# Fitting a helical minibinder to Cmr5

A phenylalanine, the only aromatic residue of the site, sits among methionines, small side chains and lysines on a mostly helical surface. The target is the CRISPR type III-B/RAMP module-associated protein Cmr5 from Chloroflexota, or possibly one domain of it, and the binder has 86 residues. Every structure and binding outcome here comes from computational prediction, not measurement.

Target sequence: MATIRQTLEQERASSAWRDIETVTNDQQQKKYGTLARKLPTMIQMNGLGTTLAFLMAKGKSKSDDGHTLIFNHLSKWVLSKIEPAGKYKDLMVLVRNVETDVYRRATTEAIEYGIWLKRYVEAKDWGSADGDDSP

Starting binder, the first running best: DEDEEEISEELYDLLLKFLAIFAVVIFSFKNGDDDLFDEEDFDLLIELADEILEKSEGDEPIRSFVYIMLEFFKKIFEFIKKRRKS

This is the structural model for those sequences.
């Protein structure tokens, strides 16, 4: 009951913290932070597929770019929950090939995970909201 | 197989990226979040547009669409710059 729901949230939180710890470059932390602060709302308003395409375009497949890191962090987590059999190589392939029910579940999980990424980057003061994060 | 009427996967991916950036720009504009777009986003849109135009020779609807969207973005960007200076 409450223990089961706590376990899933604890898994999200633990995994998101580990993802945040992999971002060690200061410039990429700033990019990652700016993105993560807005990620849940971007997915909710623009959709999962559009958000993923944006991240791919901005990251240009560079493995150390903040946009690519967020894409990979979302992909790894959401795929582990939605398609644990490893059928799709990344989340963009999943969203292009699945039916509405699976797409909706993937979107929900991406939003929930993105909320933890947002909370952690806010706690670490990565990136900036315009005017709010000016020292 | 020739790419008569069908959009190639490369062109399709470019169009998706181009449109996704515009969607985020519109989202940022509506929410007053100016930190999501800057000169880098404009440069990226130009780069994507150039690639789309290279891969859409003879497809006037796609080419016209790209030019229209670039003109729209330029006007938005200039408008935001004016408001920031005021």
């Amino acid at each position: 009951m409450a223990t089961i729901r706590q376990t899933l949230e604890q898994e999200r939180a633990s995994s998101a913290w580990r993802d945040i710890e992999t971002v060690t470059n200061d410039q990429q932390q700033k990019k990652y932070g700016t993105l993560a602060r807005k990620l849940p709302t971007m997915i909710q308003m623009n959709g999962l597929g559009t958000t993923l395409a944006f991240l791919m375009a901005k990251g240009k497949s560079k493995s150390d770019d903040g946009h690519t890191l967020i894409f990979n962090h979302l992909s790894k987590w959401v795929l582990s929950k939605i398609e644990p059999a490893g059928k799709y190589k990344d989340l963009m392939v999943l969203v292009r090939n699945v039916e509405t029910d699976v797409y909706r579940r993937a979107t929900t999980e991406a939003i929930e995970y993105g909320i933890w990424l947002k909370r952690y980057v806010e706690a670490k003061d990565w990136g900036s909201a315009d005017g709010d994060d000016s020292p | 197989d020739e790419d008569e009427e069908e959009i190639s996967e490369e062109l399709y991916d470019l169009l998706l990226k181009f449109l996704a950036i515009f969607a985020v720009v519109i989202f940022s504009f509506k929410n007053g979040d100016d930190d999501l777009f800057d000169e880098e986003d404009f440069d990226l849109l130009i780069e994507l547009a150039d690639e789309i135009l290279e891969k859409s020779e003879g497809d006037e609807p796609i080419r016209s669409f790209v030019y229209i969207m670039l003109e729209f973005f330029k006007k938005i960007f200039e408008f935001i710059k004016k408001r920031r200076k005021s």

## The Phe54 patch and its lysine rim

Problem: True or false: with V24L in helix 1, the binder is no longer predicted to bind as well as the running best.

Solution: True, it is predicted to bind less well. Binder Val24 rests against target Phe54, whereas the leucine variant has no reliable placement on the target. The longer side chain may not fit there.

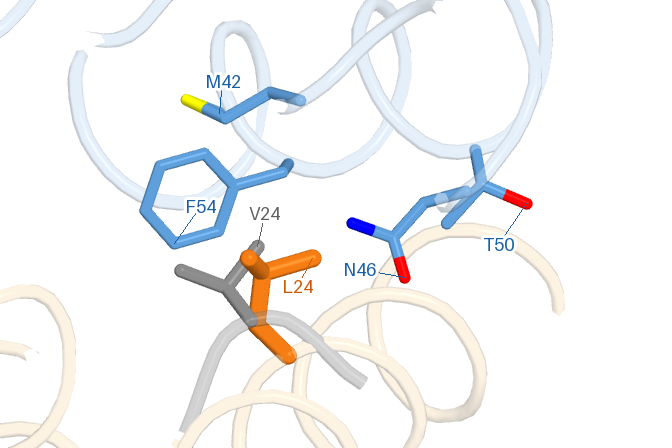
V24L beside target Met42, Thr50 and Phe54, with the old side chain gray, the new one orange and target residues blue. The close-ups each come from a single predicted structure, whose polar contacts are dashed; a bond that most other predictions lack is treated as absent in the text.

Problem: Would L44V in helix 2 tighten or loosen the predicted grip on the target?

Solution: Neither, likely. Binder Leu44 touches target Ala57 and Lys58, while valine touches target Lys60 instead. One rim contact seems to substitute for the others, and Leu44 stays.

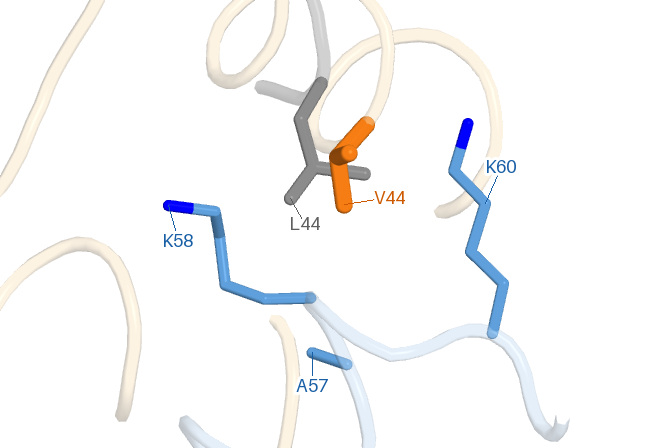
L44V with target Ala57, Lys58 and Lys60.

Problem: Is it true, as my colleague thinks, that the variant with K17F, L36V and E47T is predicted to bind more poorly than the running best?

Solution: Yes, the prediction agrees. In the running best, Lys17 of helix 1 lies against target Ala57, loop residue Leu36 meets target Lys38, and Glu47 of helix 2 forms a salt bridge with target Lys60. The variant cannot be placed with confidence. Losing the charge pair may contribute, but no single change can be blamed.

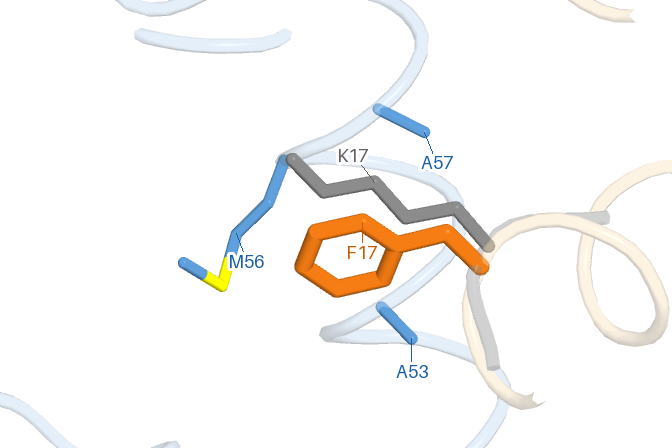
K17F with target Ala53, Met56 and Ala57.

Problem: True or false: with A20M in helix 1, predicted binding falls short of the running best.

Solution: True, by a wide margin. Binder Ala20 nestles among target Thr50, Ala53 and Phe54, and with methionine no dependable complex emerges. A methyl group probably lets the helices approach closely, where a long side chain would hold them apart.

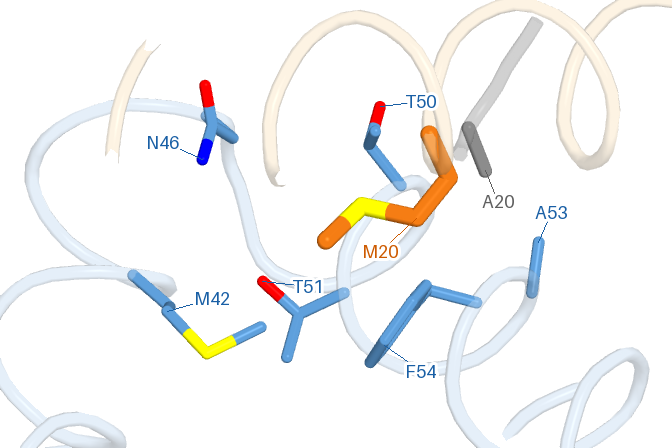
A20M with target Thr50, Ala53, Phe54 and their neighbours.

## Helix 1 along the target's methionines

Problem: Would F27L in helix 1, together with E47P, tighten or loosen the modelled grip?

Solution: The prediction is a looser grip. Binder Phe27 covers target Thr41, Met42 and Met45, and binder Glu47 pairs with target Lys60, but the variant's position is uncertain. Leucine offers less surface than a ring, while proline removes the charge and may distort helix 2. Either could be responsible.

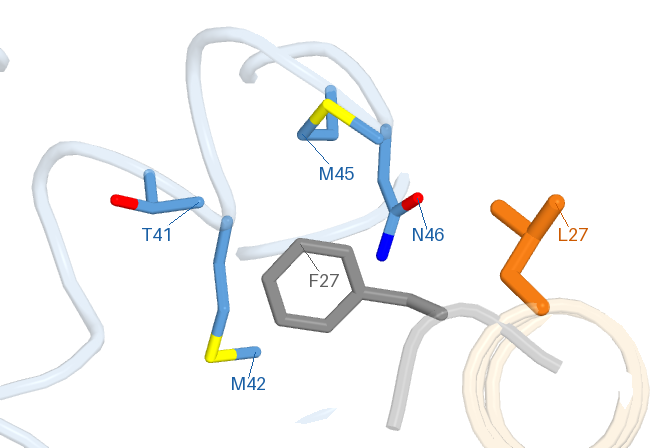
F27L with target Thr41, Met42, Met45 and Asn46.

Problem: My colleague expects the F27W variant to bind more poorly than the running best. What is your opinion?

Solution: It is predicted to bind far more strongly, and becomes the running best. Binder Trp27 keeps phenylalanine's contacts with target Thr41, Met42 and Met45, and also reaches target Asn46. Flexible methionines mould well around aromatic rings, so the larger indole plausibly covers this patch more fully.

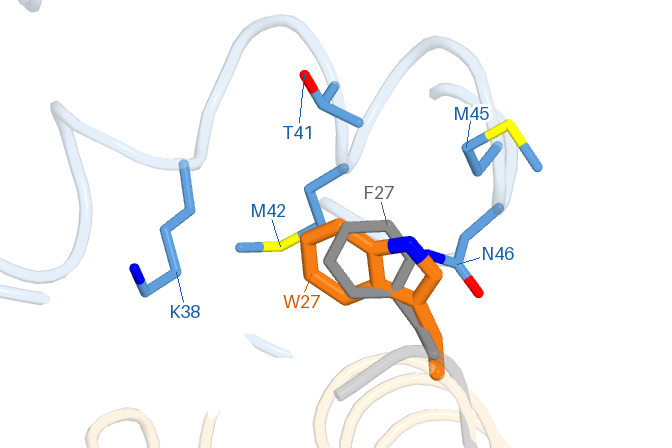
F27W with target Lys38, Thr41, Met42, Met45 and Asn46.

Problem: True or false: with K17R, the binder is no longer expected to bind as well as the running best.

Solution: False; it is expected to bind about as well. Lysine and arginine both lie against target Met56 and Ala57, probably through their similar hydrocarbon stems. The binder keeps Lys17.

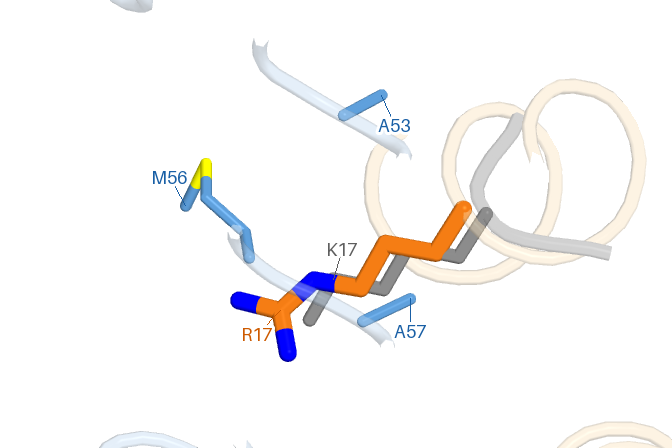
K17R with target Ala53, Met56 and Ala57.

Problem: Would V24A tighten or loosen the predicted grip?

Solution: Loosen it greatly, in the prediction. Binder Ala24 still touches target Phe54, as valine does, and binder Leu36 even gains contact with target Met42, so the contacts alone do not explain the drop. Since leucine also fares worse, though in the starting design, valine's intermediate size may fill the space best.

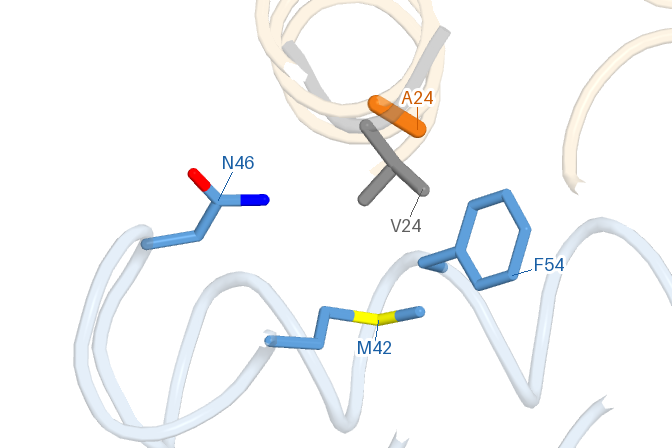
V24A with target Met42, Asn46 and Phe54.

## Helix 2, the centre and the Arg96 edge

Problem: Is my colleague right that E40D, in helix 2, weakens predicted binding relative to the running best?

Solution: No, predicted binding is stronger, and the change is carried forward. Neither Glu40 nor Asp40 of the binder makes lasting contact with the target, but binder Phe37 now settles against target Phe54. The shorter acid may help position the preceding loop, which holds Phe37.

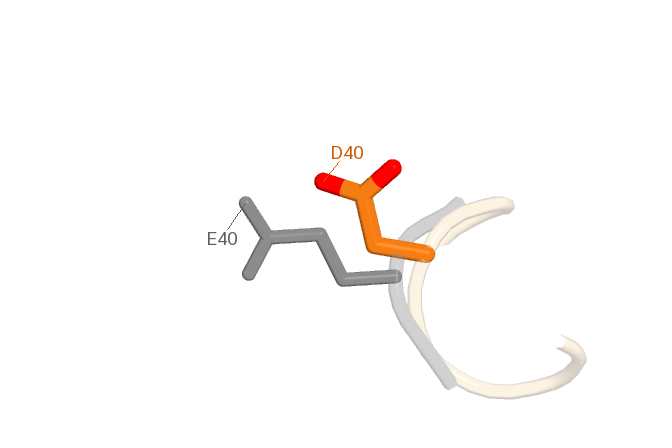
E40D, with no target residue near enough to be drawn.

Problem: True or false: with K17I, A20W and V24Y, the binder no longer matches the running best in computed binding.

Solution: True, computed binding is far weaker. In the running best, Lys17 meets target Met56 and Ala57, while Ala20 and Val24 share target Phe54. The variant finds no convincing bound arrangement. Crowding by the new rings would fit the results for A20M and V24L, although this trial cannot separate its changes.

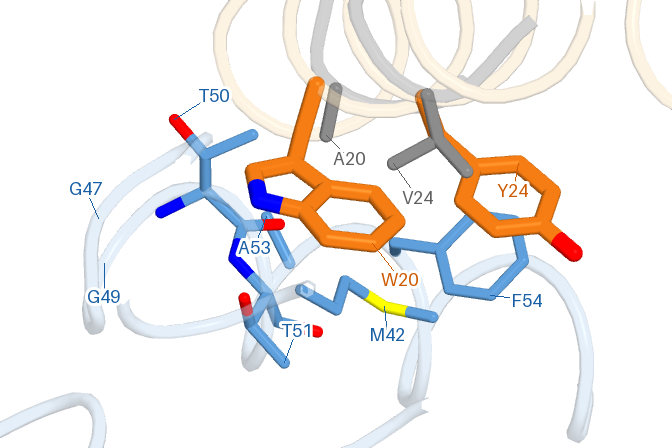
A20W and V24Y laid onto the earlier design's pose, with target Met42, Thr50, Ala53 and Phe54.

Problem: Would D13M and V25L in helix 1, with S64K in helix 3, tighten or loosen the modelled grip?

Solution: The modelled grip tightens, and all three changes join the running best. Binder Asp13 forms a salt bridge with target Arg96, whereas Met13 lies against that arginine and target Met56 and Met92. Binder positions 25 and 64 have no persistent target contact before or after. Nonpolar packing by Met13 is a plausible cause, but its effect is not isolated.

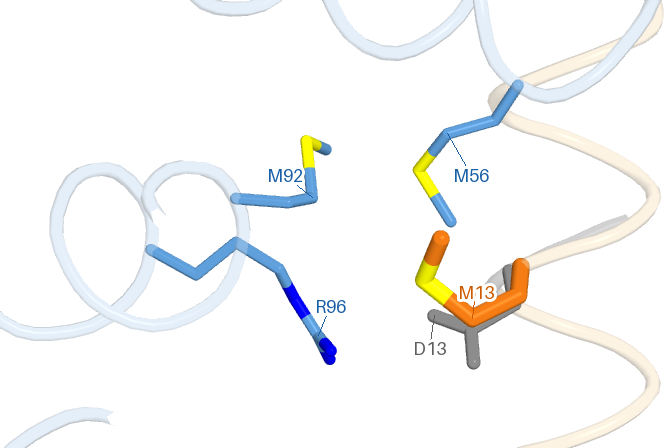
D13M with target Met56, Met92 and Arg96.

Problem: My colleague thinks A20M, made in the present running best, gives poorer predicted binding. Do you agree?

Solution: Yes, it is predicted to be far poorer. Binder Ala20 still sits against target Thr50, Ala53 and Phe54, and methionine again leaves the binder without a trustworthy placement. Gains elsewhere apparently create no extra room here.

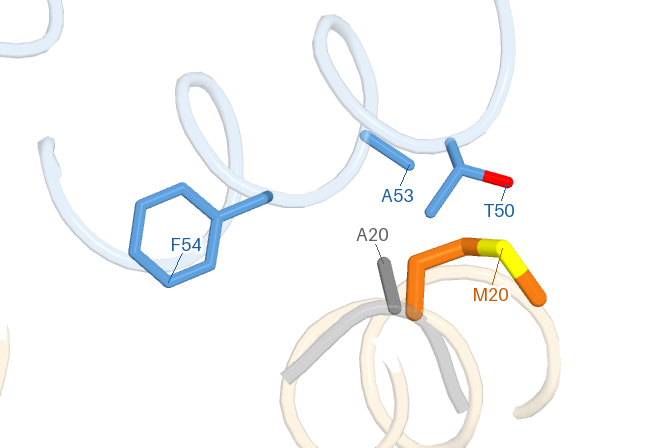
A20M with target Thr50, Ala53 and Phe54.

Problem: True or false: with E9L in helix 1 and D34E in the loop, predicted binding drops below that of the running best.

Solution: False; predicted binding is comparable, and neither change is kept. Binder Glu9 forms a salt bridge with target Arg96, which leucine only grazes, and binder position 34 has no steady target contact either way. Binder Leu16 and Leu25 gain contacts with target Ala53 and Phe54, respectively. Meanwhile binder Tyr12 and Met13 leave target Arg96, and binder Phe37 leaves target Phe54. These shifts may cancel out.

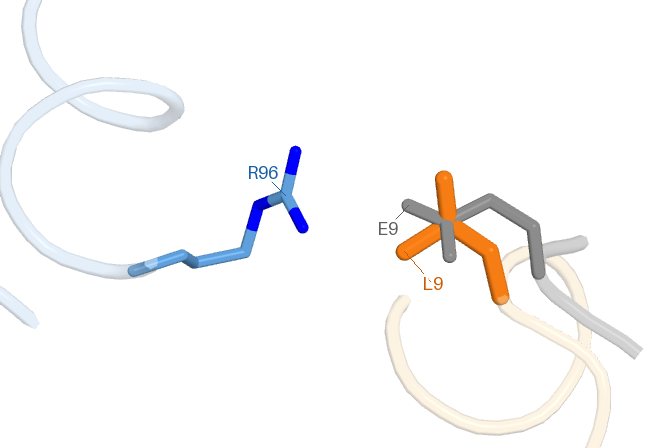
E9L with target Arg96.

## Around target Asn46 and Ala57

Problem: Would A23K in helix 1 and D33E in the loop tighten or loosen the predicted grip?

Solution: They are predicted to tighten it, and both are carried forward. Binder Ala23 only brushes target Asn46 and Thr50, whereas Lys23 rests on both and hydrogen-bonds to the Asn46 backbone. Binder Glu33 keeps aspartate's salt bridge with target Lys38 and adds packing against it. Longer reach may help at either position, so neither change earns sole credit.

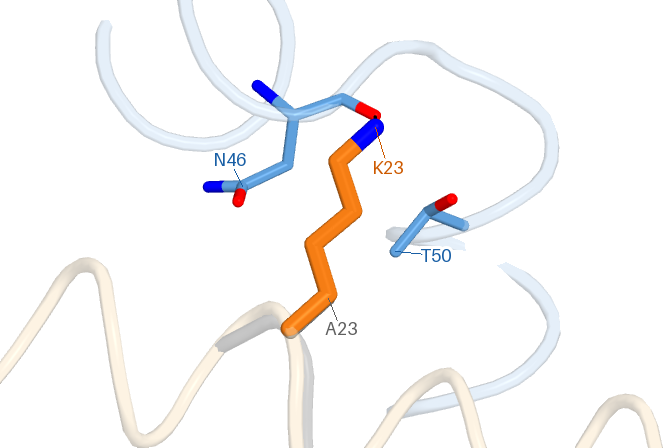
A23K with target Asn46 and Thr50.

Problem: Is it true, as my colleague suspects, that the W27N variant is predicted to bind more poorly than the running best?

Solution: Yes, predicted binding is weaker. Binder Asn27 touches and hydrogen-bonds to target Asn46, but gives up tryptophan's contacts with target Thr41, Met42 and Met45. Binder Leu36 gains contact with target Leu35. Neither addition seems to repay the lost nonpolar cover, and Trp27 stays.

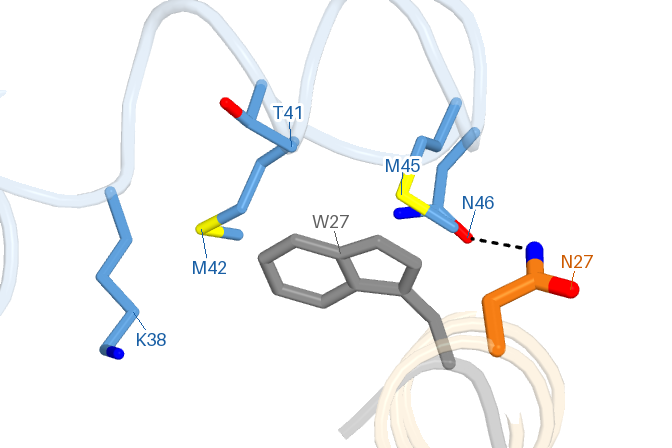
W27N with target Thr41, Met42, Met45 and Asn46.

Problem: True or false: with I21L in helix 1, and I68A and K82R in helix 3, the binder is expected to bind less well than the running best.

Solution: True, expected binding is weaker, and the changes are dropped. Binder Leu21 keeps isoleucine's contact with target Ala57 and adds target Lys58, while binder positions 68 and 82 make no lasting target contact in either design. The contacts do not explain the loss. I68A might weaken the binder's own packing, but it is not tested alone.

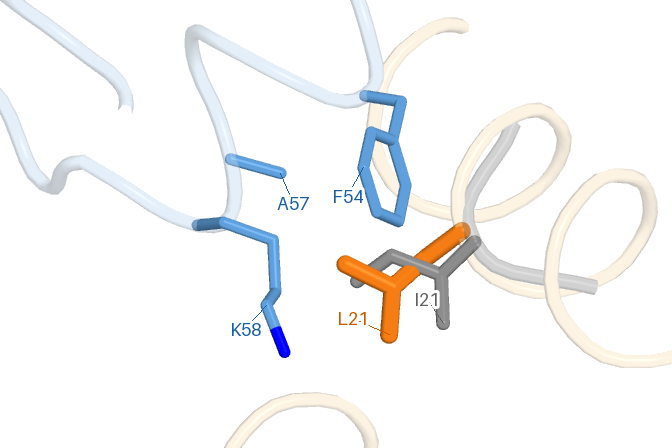
I21L with target Phe54, Ala57 and Lys58.

## The whole interface

The best design overall carries D13M, A23K, V25L, F27W, D33E, E40D and S64K. Its interface is confidently modelled, and it is predicted to bind far better than the start.

Final binder sequence: DEDEEEISEELYMLLLKFLAIFKVLIWSFKNGEDDLFDEDDFDLLIELADEILEKSEGDEPIRKFVYIMLEFFKKIFEFIKKRRKS

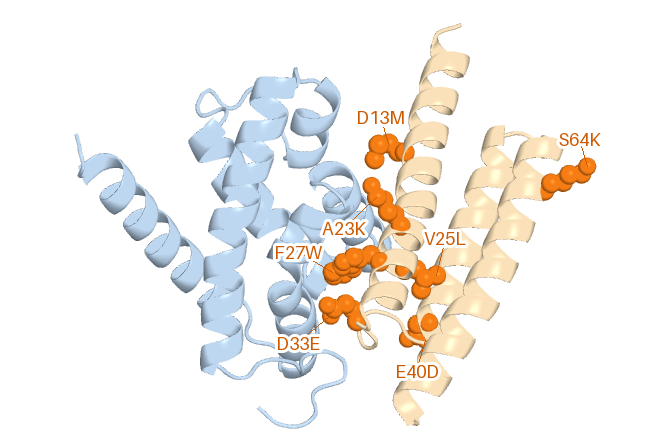
The final complex, with the target pale blue, the binder pale orange and side chains that differ from the start as orange spheres.

The predictions favor a helix whose side chains match the space available. Binder position 27 does best with a large aromatic, tryptophan, over target Thr41, Met42, Met45 and Asn46. Against target Phe54, the binder does best with a small alanine at 20 and a mid-sized valine at 24. Lysine and arginine serve about equally at binder position 17.

Around this centre, the favored binder has methionine at 13 against target Met56 and Met92, lysine at 23 reaching target Asn46, and glutamate at 33, though each arrives with other changes. Its acids at 9, 33, 35, 41 and 47 pair with the target's basic Arg96, Lys38, Lys58 and Lys60, and its Asp40 appears to help indirectly.

The predictions argue against bulk at binder position 20, against enlarging or shrinking the valine at 24, and against trading the aromatic surface at 27 for a small polar side chain, even one that makes a hydrogen bond.